Substitutions at the interface of an antibody Fv with translation initiation factor 5A

The starting design was an antibody Fv modelled against eukaryotic translation initiation factor 5A from Eurotiomycetes. Nothing was assayed: all structures and effects on binding were predicted.

Target sequence: MADDEQVAIDIFTGKKLEDLSPSTHNMDVPNVRRQEYQLLDITDDGFLNLMKEDGTPKDDVKLPPGEVGEKIERLFRTEEKDVNVVVLTAMGEEVAMDAKEVAH

Starting design: VH: EVQLVESGAEVKKPGSSVKVSCKASGGTFSNLGLTWVRQAPGQGLEWVGGFRSYLGLTNYAQKFQGRVTITADESTSTAYMELTSLTSEDTAVYYCARLSLSKFGAFDPWGQGTLVTVSS VL: DIQLTQSPSSLSASVGDRVTITCQASQDVSSYRNWYQQKPGKAPNLLIYDISKLQTGVPSRFRGSGSGTDFTFTISSLQPEDIATYYCQQPRNYTATFGQGTRLEIK

Computed backbone of the complex, before any changes:
Amino acid sequence: MADDEQVAIDIFTGKKLEDLSPSTHNMDVPNVRRQEYQLLDITDDGFLNLMKEDGTPKDDVKLPPGEVGEKIERLFRTEEKDVNVVVLTAMGEEVAMDAKEVAH
Amino acid sequence: EVQLVESGAEVKKPGSSVKVSCKASGGTFSNLGLTWVRQAPGQGLEWVGGFRSYLGLTNYAQKFQGRVTITADESTSTAYMELTSLTSEDTAVYYCARLSLSKFGAFDPWGQGTLVTVSS
Amino acid sequence: DIQLTQSPSSLSASVGDRVTITCQASQDVSSYRNWYQQKPGKAPNLLIYDISKLQTGVPSRFRGSGSGTDFTFTISSLQPEDIATYYCQQPRNYTATFGQGTRLEIK
């Protein structure tokens, strides 16, 4: 309801980041999903071209502003690394929340 | 509990611009998603664009890219939609609406609408 | 781009009739469907969200269902105050798409 909406907003803004990490096993925030996708490209209008596990494209997640977006661009474009993007989904909203360099 | 009140009707000439406002009350503005939908006379609903305050993201329908700018003023809890290079085809009622995450992206509530008339 | 096609585009029915409106997406992107009622001269009003959930205060004669690309909105027994245009909507991340609308009139 309204409480779930505020919790989802707090997840996306990072206010509940520490709370979610230790409590994801207990899932006190229903309908939150976390998935990682390989980054294939960043489009000129700021969308992330991601690859799903089955090899098909996912193109509907936008490059976030701020530190996360800067990290994604730095790792992918400046450092030319293989990058996985961490996407959280809550209440039908999908947000890129982190980027990780893929280890060889 | 969220209420949206829009600015008054406007009459504009072709080639000019219009900036309509949407004042929100009854919620925390920094947590709102607000969006704009227009409706030309006798026509259906057309999504223009919107923003998610909590994500710092603004997105526009491709049809309006380059002509529309949506901004917000947290100190007055007011969002603005500016549409430039107006033609008669832009004559419409412009609604603001709240995107409700708890209702899976449904728009609730809606403002009362702002009639924009573009005529020479 | 996802397109939503509503059927029919207009419809006349008698009080007490069952009314059915369909909304078909061009692609199965498996997502939410919301339905709005717009009475003449008024802003749209949310009726149904997440396919089948009734907005608070909406009479139980309104129902929604569906999956995949095909979604249905039903009024089980049409009332005179149901004269309106009805819109389906698919929100998706940072965008939204509306069907073209269905005008409903009472005979």

Numbering is sequential along each chain. Antibody residues are marked heavy or light, and all others are the target's.

The heavy chain lay against helical residues E5, Q6, I9 and F12 and the stretch from M91 to V95. Heavy R98 and heavy R52 formed salt bridges with E5 and E93, respectively, while heavy L101 spanned both regions. The light chain met G92, E94 and the segment from D60 to K62. Each variant was built on, and compared with, the best design so far, termed the parent sequence.

(1) The first substitution was S to D at heavy position 102, where serine had touched M1 and hydrogen-bonded to E5. The prediction was that this variant would match the parent sequence as a binder, and it was not adopted. Aspartate rested against E5 despite their like charges, and a new contact between heavy Y54 and E93 may have offset the cost.

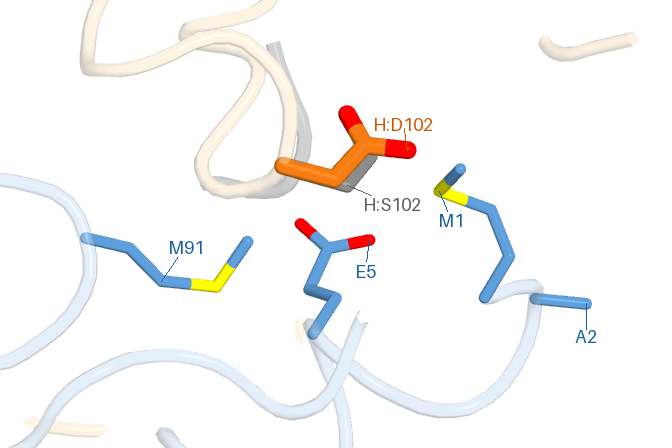
S to D at heavy position 102, with the old side chain gray, the new one orange and target M1, E5 and M91 blue. Each close-up shows one of several predicted models, with close polar atoms joined by dashes; the text follows the consensus of the predictions, so the two can differ.

(2) The same serine, whose backbone also bonded to E5, underwent S to P at heavy position 102. The computed effect on binding was strongly unfavorable. No reliable complex emerged, but proline lacks an amide hydrogen and restricts the backbone, either of which could have disturbed the loop's approach to E5.

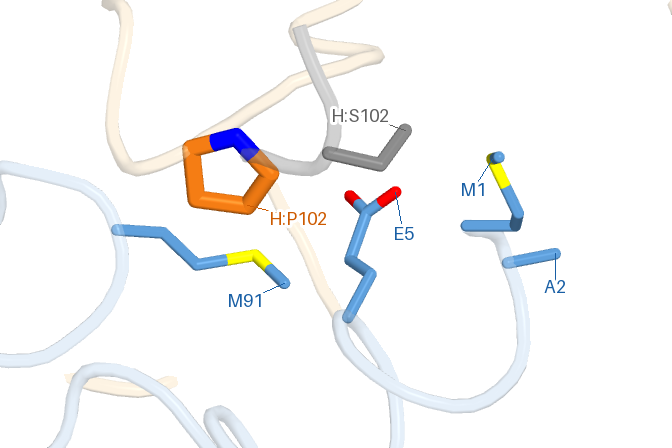
S to P at heavy position 102, overlaid on the parent pose near target M1, E5 and M91.

(3) Y replaced L at heavy position 101, where leucine had nestled among E5, I9, M91 and E93. The prediction flagged a loss of affinity. The variant's placement was uncertain, though an aromatic ring was plausibly too bulky for this space.

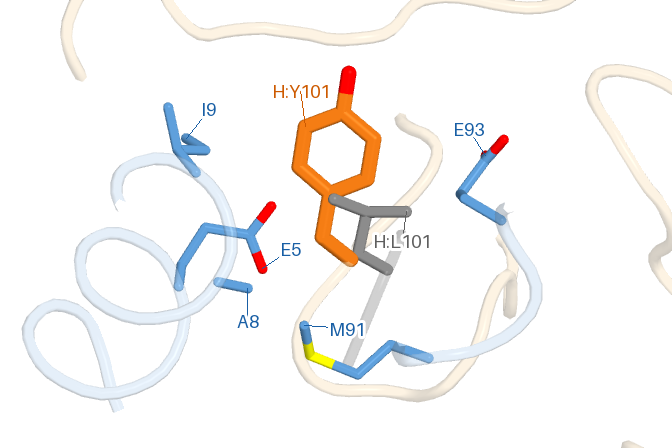
L to Y at heavy position 101, among target E5, I9, M91 and E93.

(4) This variant combined R to D at heavy position 52, R to Y at heavy 98, S to M at heavy 102 and N to D at light 93. The arginines had paired with E93 and E5, the serine had bonded to E5, and the asparagine to D60 and E94. Judged against the parent sequence, its modelled hold was looser. No dependable structure resulted, but removing positive charges and adding negative ones probably suited this acidic surface poorly.

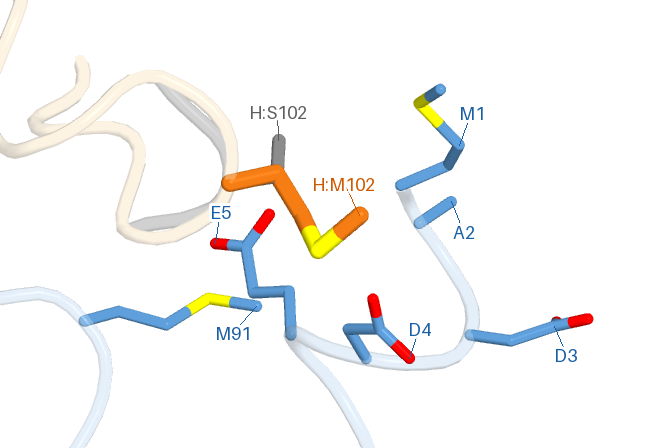
S to M at heavy position 102, overlaid on the parent pose near target M1, E5 and M91.

(5) L to I at heavy position 55, L to V at heavy 57 and L to H at heavy 101 accompanied Y to L at light 32. The leucines had covered I9, F12, P65, M91 and V95, and the tyrosine G92. Versus the parent sequence, this was predicted to be a far weaker binder. It could not be placed with confidence, so disrupted nonpolar packing remained a conjecture.

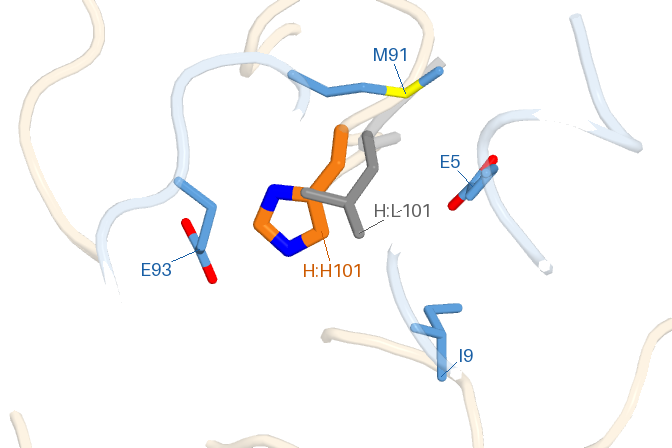
L to H at heavy position 101, overlaid on the parent pose among target E5, I9, M91 and E93.

(6) The substitutions were G to A at heavy position 33, L to T at heavy 57, F to H at heavy 104 and P to D at light 91. Only the leucine and phenylalanine had made steady contacts, with P65 and M91 respectively. Together, the changes hurt predicted binding. The geometry was unresolved, although more polar side chains may have fitted those hydrophobic partners less well.

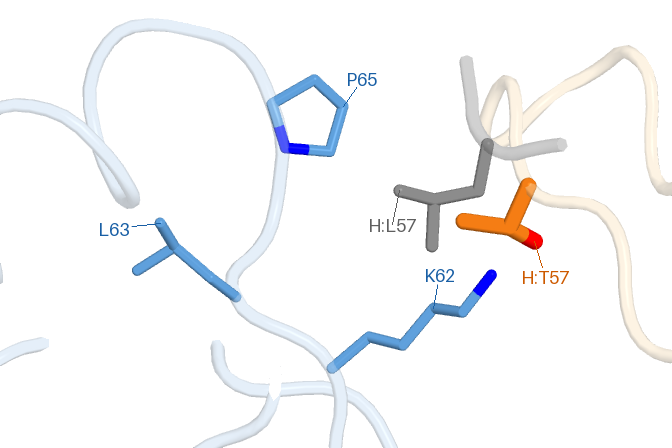
L to T at heavy position 57, beside target K62, L63 and P65.

(7) F to W at heavy position 104 enlarged the ring lying against M91. The variant was expected to equal the parent sequence, which was retained. Tryptophan still met M91, while light N93 gained packing against D60 and lost its bond to the E94 backbone. The extra bulk appeared to be tolerated without benefit.

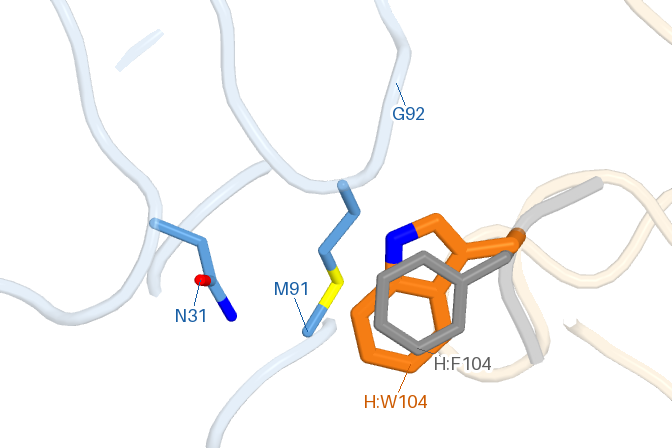
F to W at heavy position 104, near target N31, M91 and G92.

(8) F to G at heavy position 104 was joined by N to D at light 93 and Y to R at light 94. The phenylalanine had covered M91, and the light pair had engaged E94 and D60 through K62. The modelled effect on binding was unfavorable. With no trustworthy structure, lost packing and repulsion of the new aspartate by D60 and E94 were only plausible causes.

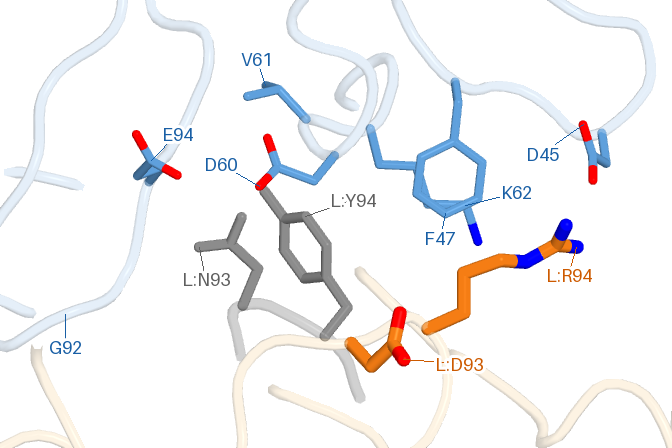
N to D at light position 93 and Y to R at light 94, overlaid on the parent pose near target D60, K62 and E94.

(9) This variant carried N to D at heavy position 31, F to I at heavy 104, G to K at heavy 105 and N to R at light 93. Heavy N31 had touched Q6 and I9, heavy F104 had met M91, and light N93 had bonded to D60 and E94; the glycine had no steady partner. The prediction signalled an affinity gain, and the variant became the parent sequence. Light R93 formed salt bridges with D45 and D59 and lay against F47 and D60, while heavy K105 bonded to the G92 backbone and touched E93. Heavy D31 and heavy I104 preserved the earlier contacts. Light R92 switched from D60 to D59, and heavy T58 and heavy S102 lost hydrogen bonding. Positive charge near acidic residues probably helped, though no substitution was isolated.

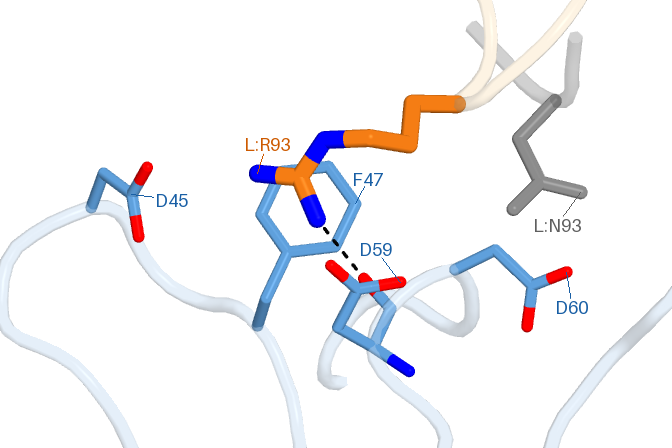
N to R at light position 93, with the old binder overlaid on the new pose near target D45, F47, D59 and D60.

(10) N to D at heavy position 59 altered a residue that had only grazed K62. Compared with the parent sequence, the variant's computed grip was looser. Aspartate formed a salt bridge with K62, but light R92 lost D59 and light R93 lost D45 and F47. Those losses apparently outweighed the new pairing.

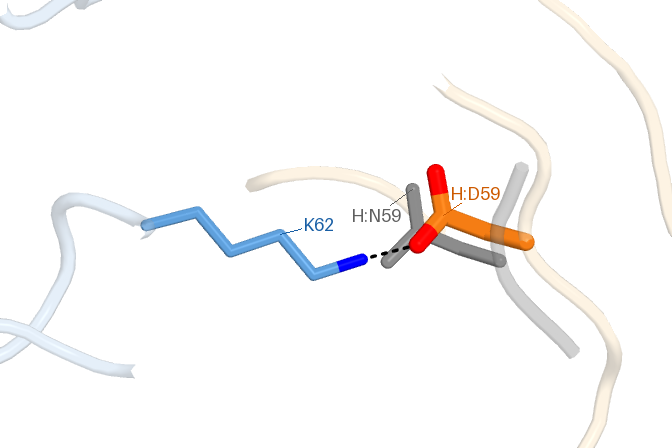
N to D at heavy position 59, beside target K62.

(11) Y to S at heavy position 54 replaced a side chain that had leaned on I9 and E93 and hydrogen-bonded to the latter. Against the parent sequence, the variant was predicted to bind much more weakly. Its position was ill defined, but serine was presumably too short to reproduce the tyrosine's contacts.

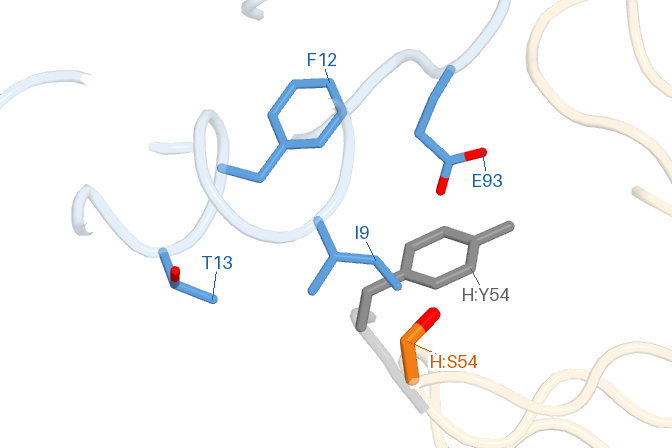
Y to S at heavy position 54, near target I9, F12, T13 and E93.

(12) P to D at light position 91 changed a residue with no lasting target contact. The substitution helped predicted binding and was carried forward. Aspartate likewise stayed clear of the target, while heavy Y54 gained contact with F12 and heavy D31 lost its bond to Q6. These contacts did not readily explain the gain, which may have reflected altered loop shape.

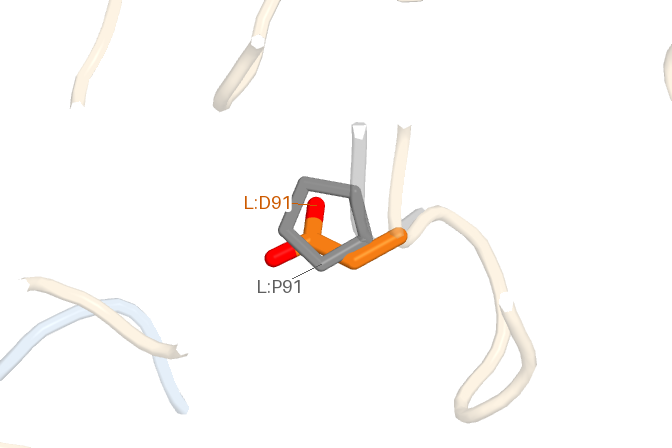
P to D at light position 91, with no target residue near enough to be drawn.

(13) R to Y at heavy position 52 exchanged the arginine paired with E93. The variant was expected to leave the parent sequence the better binder. Tyrosine found no steady partner, and heavy L55 and heavy L57 lost their contacts with F12, V95 and P65, despite gains elsewhere at E5 and I9. The arginine may therefore have helped seat the whole loop.

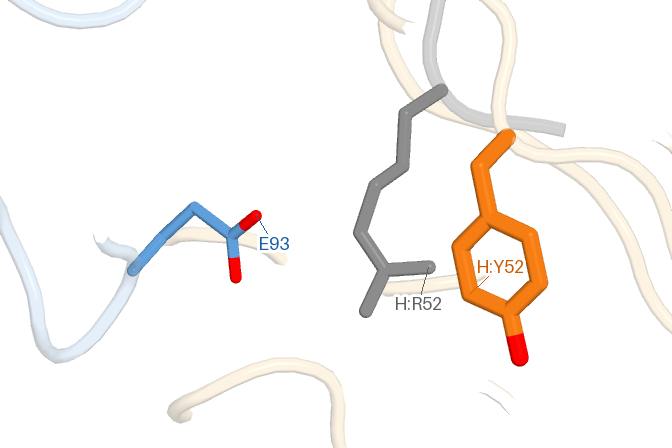
R to Y at heavy position 52, near target E93.

(14) R to K at heavy position 52, I to H at heavy 104 and R to S at light 93 changed residues that had engaged E93, M91 and the patch around D45 and D59, respectively. The calculated effect on binding was unfavorable. Lysine and histidine preserved the earlier contacts, but serine made none consistently, and light R92 lost D59. Release of that acidic patch was the likeliest cause, although it was not tested separately.

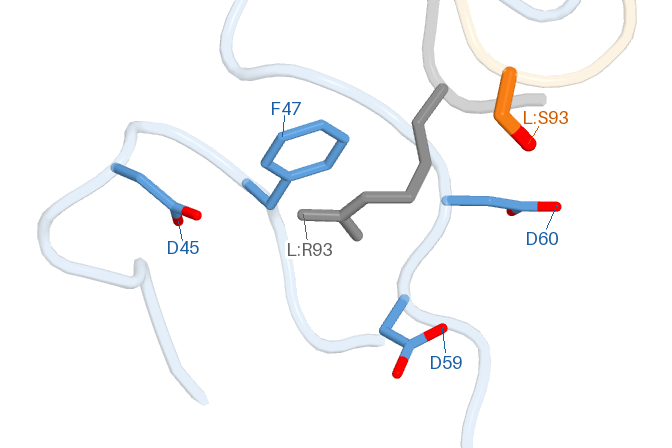
R to S at light position 93, near target D45, F47, D59 and D60.

(15) N to D at heavy position 59 and S to D at heavy 102 were combined with T to L at light 95. The asparagine had brushed K62, the serine had skimmed E5 and M91, and the threonine had no stable contact. The prediction pointed to higher affinity, and this became the parent sequence. Heavy D59 paired with K62, now without costing the light arginines their salt bridges, and heavy D102 rested on E5. Light L95 stayed off the target, heavy Y54 left F12, and light Y94 lost contact with V61 and the K62 backbone. Neither aspartate had helped alone, so the gain may have depended on the leucine, the combination or the changed parent sequence.

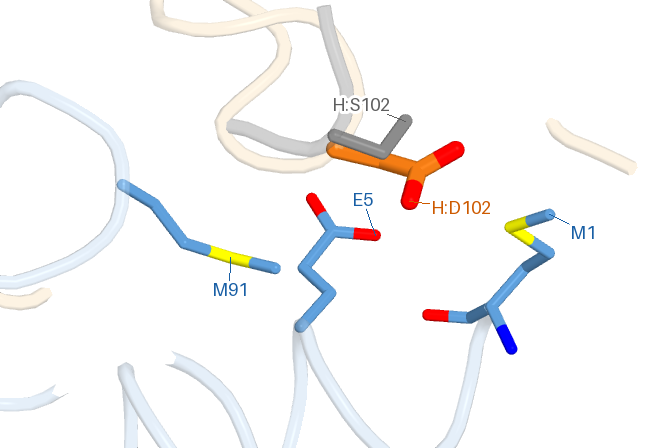
S to D at heavy position 102, near target M1, E5 and M91.

(16) G to A at heavy position 33, T to K at heavy 58 and I to T at light 51 all involved residues without steady target contacts. Relative to the parent sequence, the modelled hold was neither firmer nor looser, and the variant was set aside. Only the lysine reached the target, glancing off K62, which suggested that these changes were peripheral.

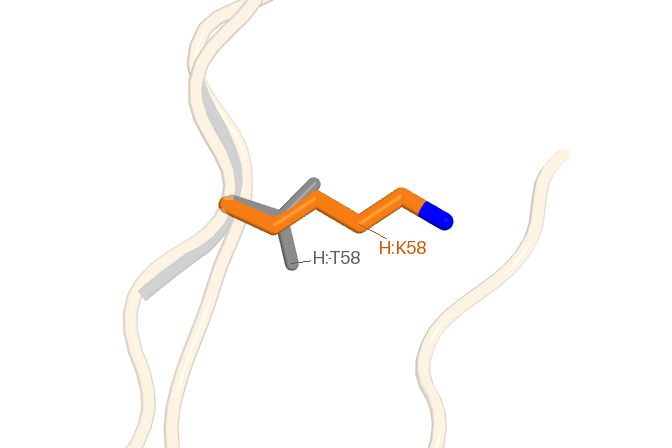
T to K at heavy position 58, with no target residue close enough to appear.

(17) L to Q at heavy position 55, L to K at heavy 57 and D to Q at heavy 59 came with Y to L at light 94. The leucines had covered F12, V95, K62 and P65, the aspartate had paired with K62, and the tyrosine had met F47, K62 and E94. The variant was predicted to be a much weaker binder than the parent sequence. No convincing complex was obtained, but lost packing and a lysine near the now unpaired K62 were reasonable suspects.

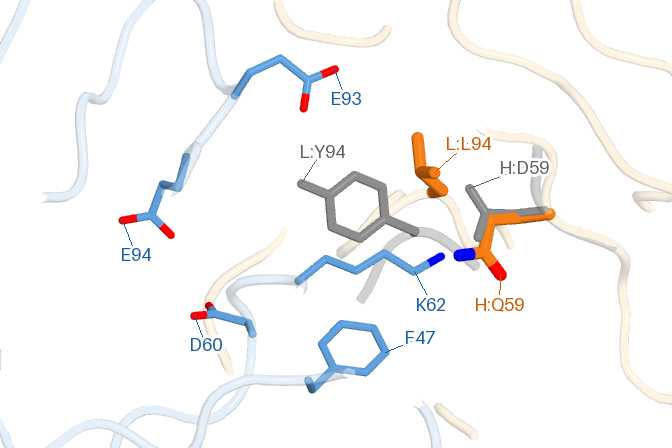
Y to L at light position 94 and D to Q at heavy 59, overlaid on the parent pose near target F47, K62 and E94.

(18) L to T at heavy position 57 accompanied T to K at heavy 58 and I to T at light 51. Only the leucine had steadily touched the target, at K62 and P65. The set greatly hurt computed binding. Heavy T57 scarcely reached those residues, heavy R52 lost packing against E93, and heavy K105 lost its bond to G92. Because the other substitutions had been tolerated in variant 16, losing the leucine was the probable cause.

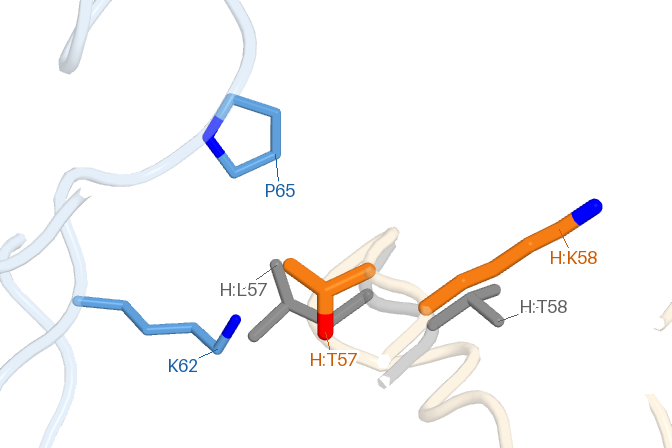
L to T at heavy position 57 and T to K at heavy 58, near target K62 and P65.

The best design was variant 15, which also carried the substitutions of variants 9 and 12. It was predicted to bind far better than the starting design, with moderate confidence in its interface.

Final design: VH: EVQLVESGAEVKKPGSSVKVSCKASGGTFSDLGLTWVRQAPGQGLEWVGGFRSYLGLTDYAQKFQGRVTITADESTSTAYMELTSLTSEDTAVYYCARLSLDKIKAFDPWGQGTLVTVSS VL: DIQLTQSPSSLSASVGDRVTITCQASQDVSSYRNWYQQKPGKAPNLLIYDISKLQTGVPSRFRGSGSGTDFTFTISSLQPEDIATYYCQQDRRYLATFGQGTRLEIK

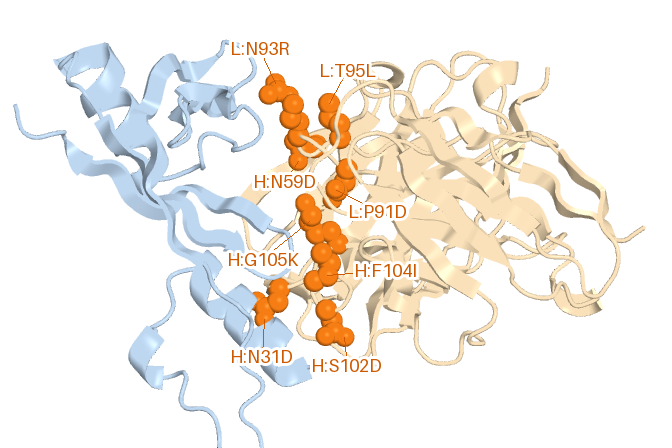
The final complex, with the target pale blue, the binder pale orange and side chains that differ from the start as orange spheres.

Overall, the predictions favored positive side chains facing the target's acidic residues: arginine at heavy 52 for E93, at heavy 98 for E5 and at light 92 and 93 for the D45 and D59 patch, with lysine at heavy 105 beside G92 and E93. They also favored retaining tyrosine at heavy 54 against E93, leucines at heavy 55 and 57 over F12, V95 and P65, and leucine at heavy 101 between I9 and M91. Tyrosine at light 94 covered F47 and K62, and M91 accepted several hydrophobic residues at heavy 104. Many of these preferences rested on combined substitutions.

Aspartate was favored at light 91, away from direct contact, but at heavy 59 and 102 it accompanied a gain only in combination. The predictions argued against proline at heavy 102, tyrosine at heavy 52 or 101, serine at heavy 54, smaller or polar replacements for the interface leucines, and any new salt bridge won at the expense of established ones.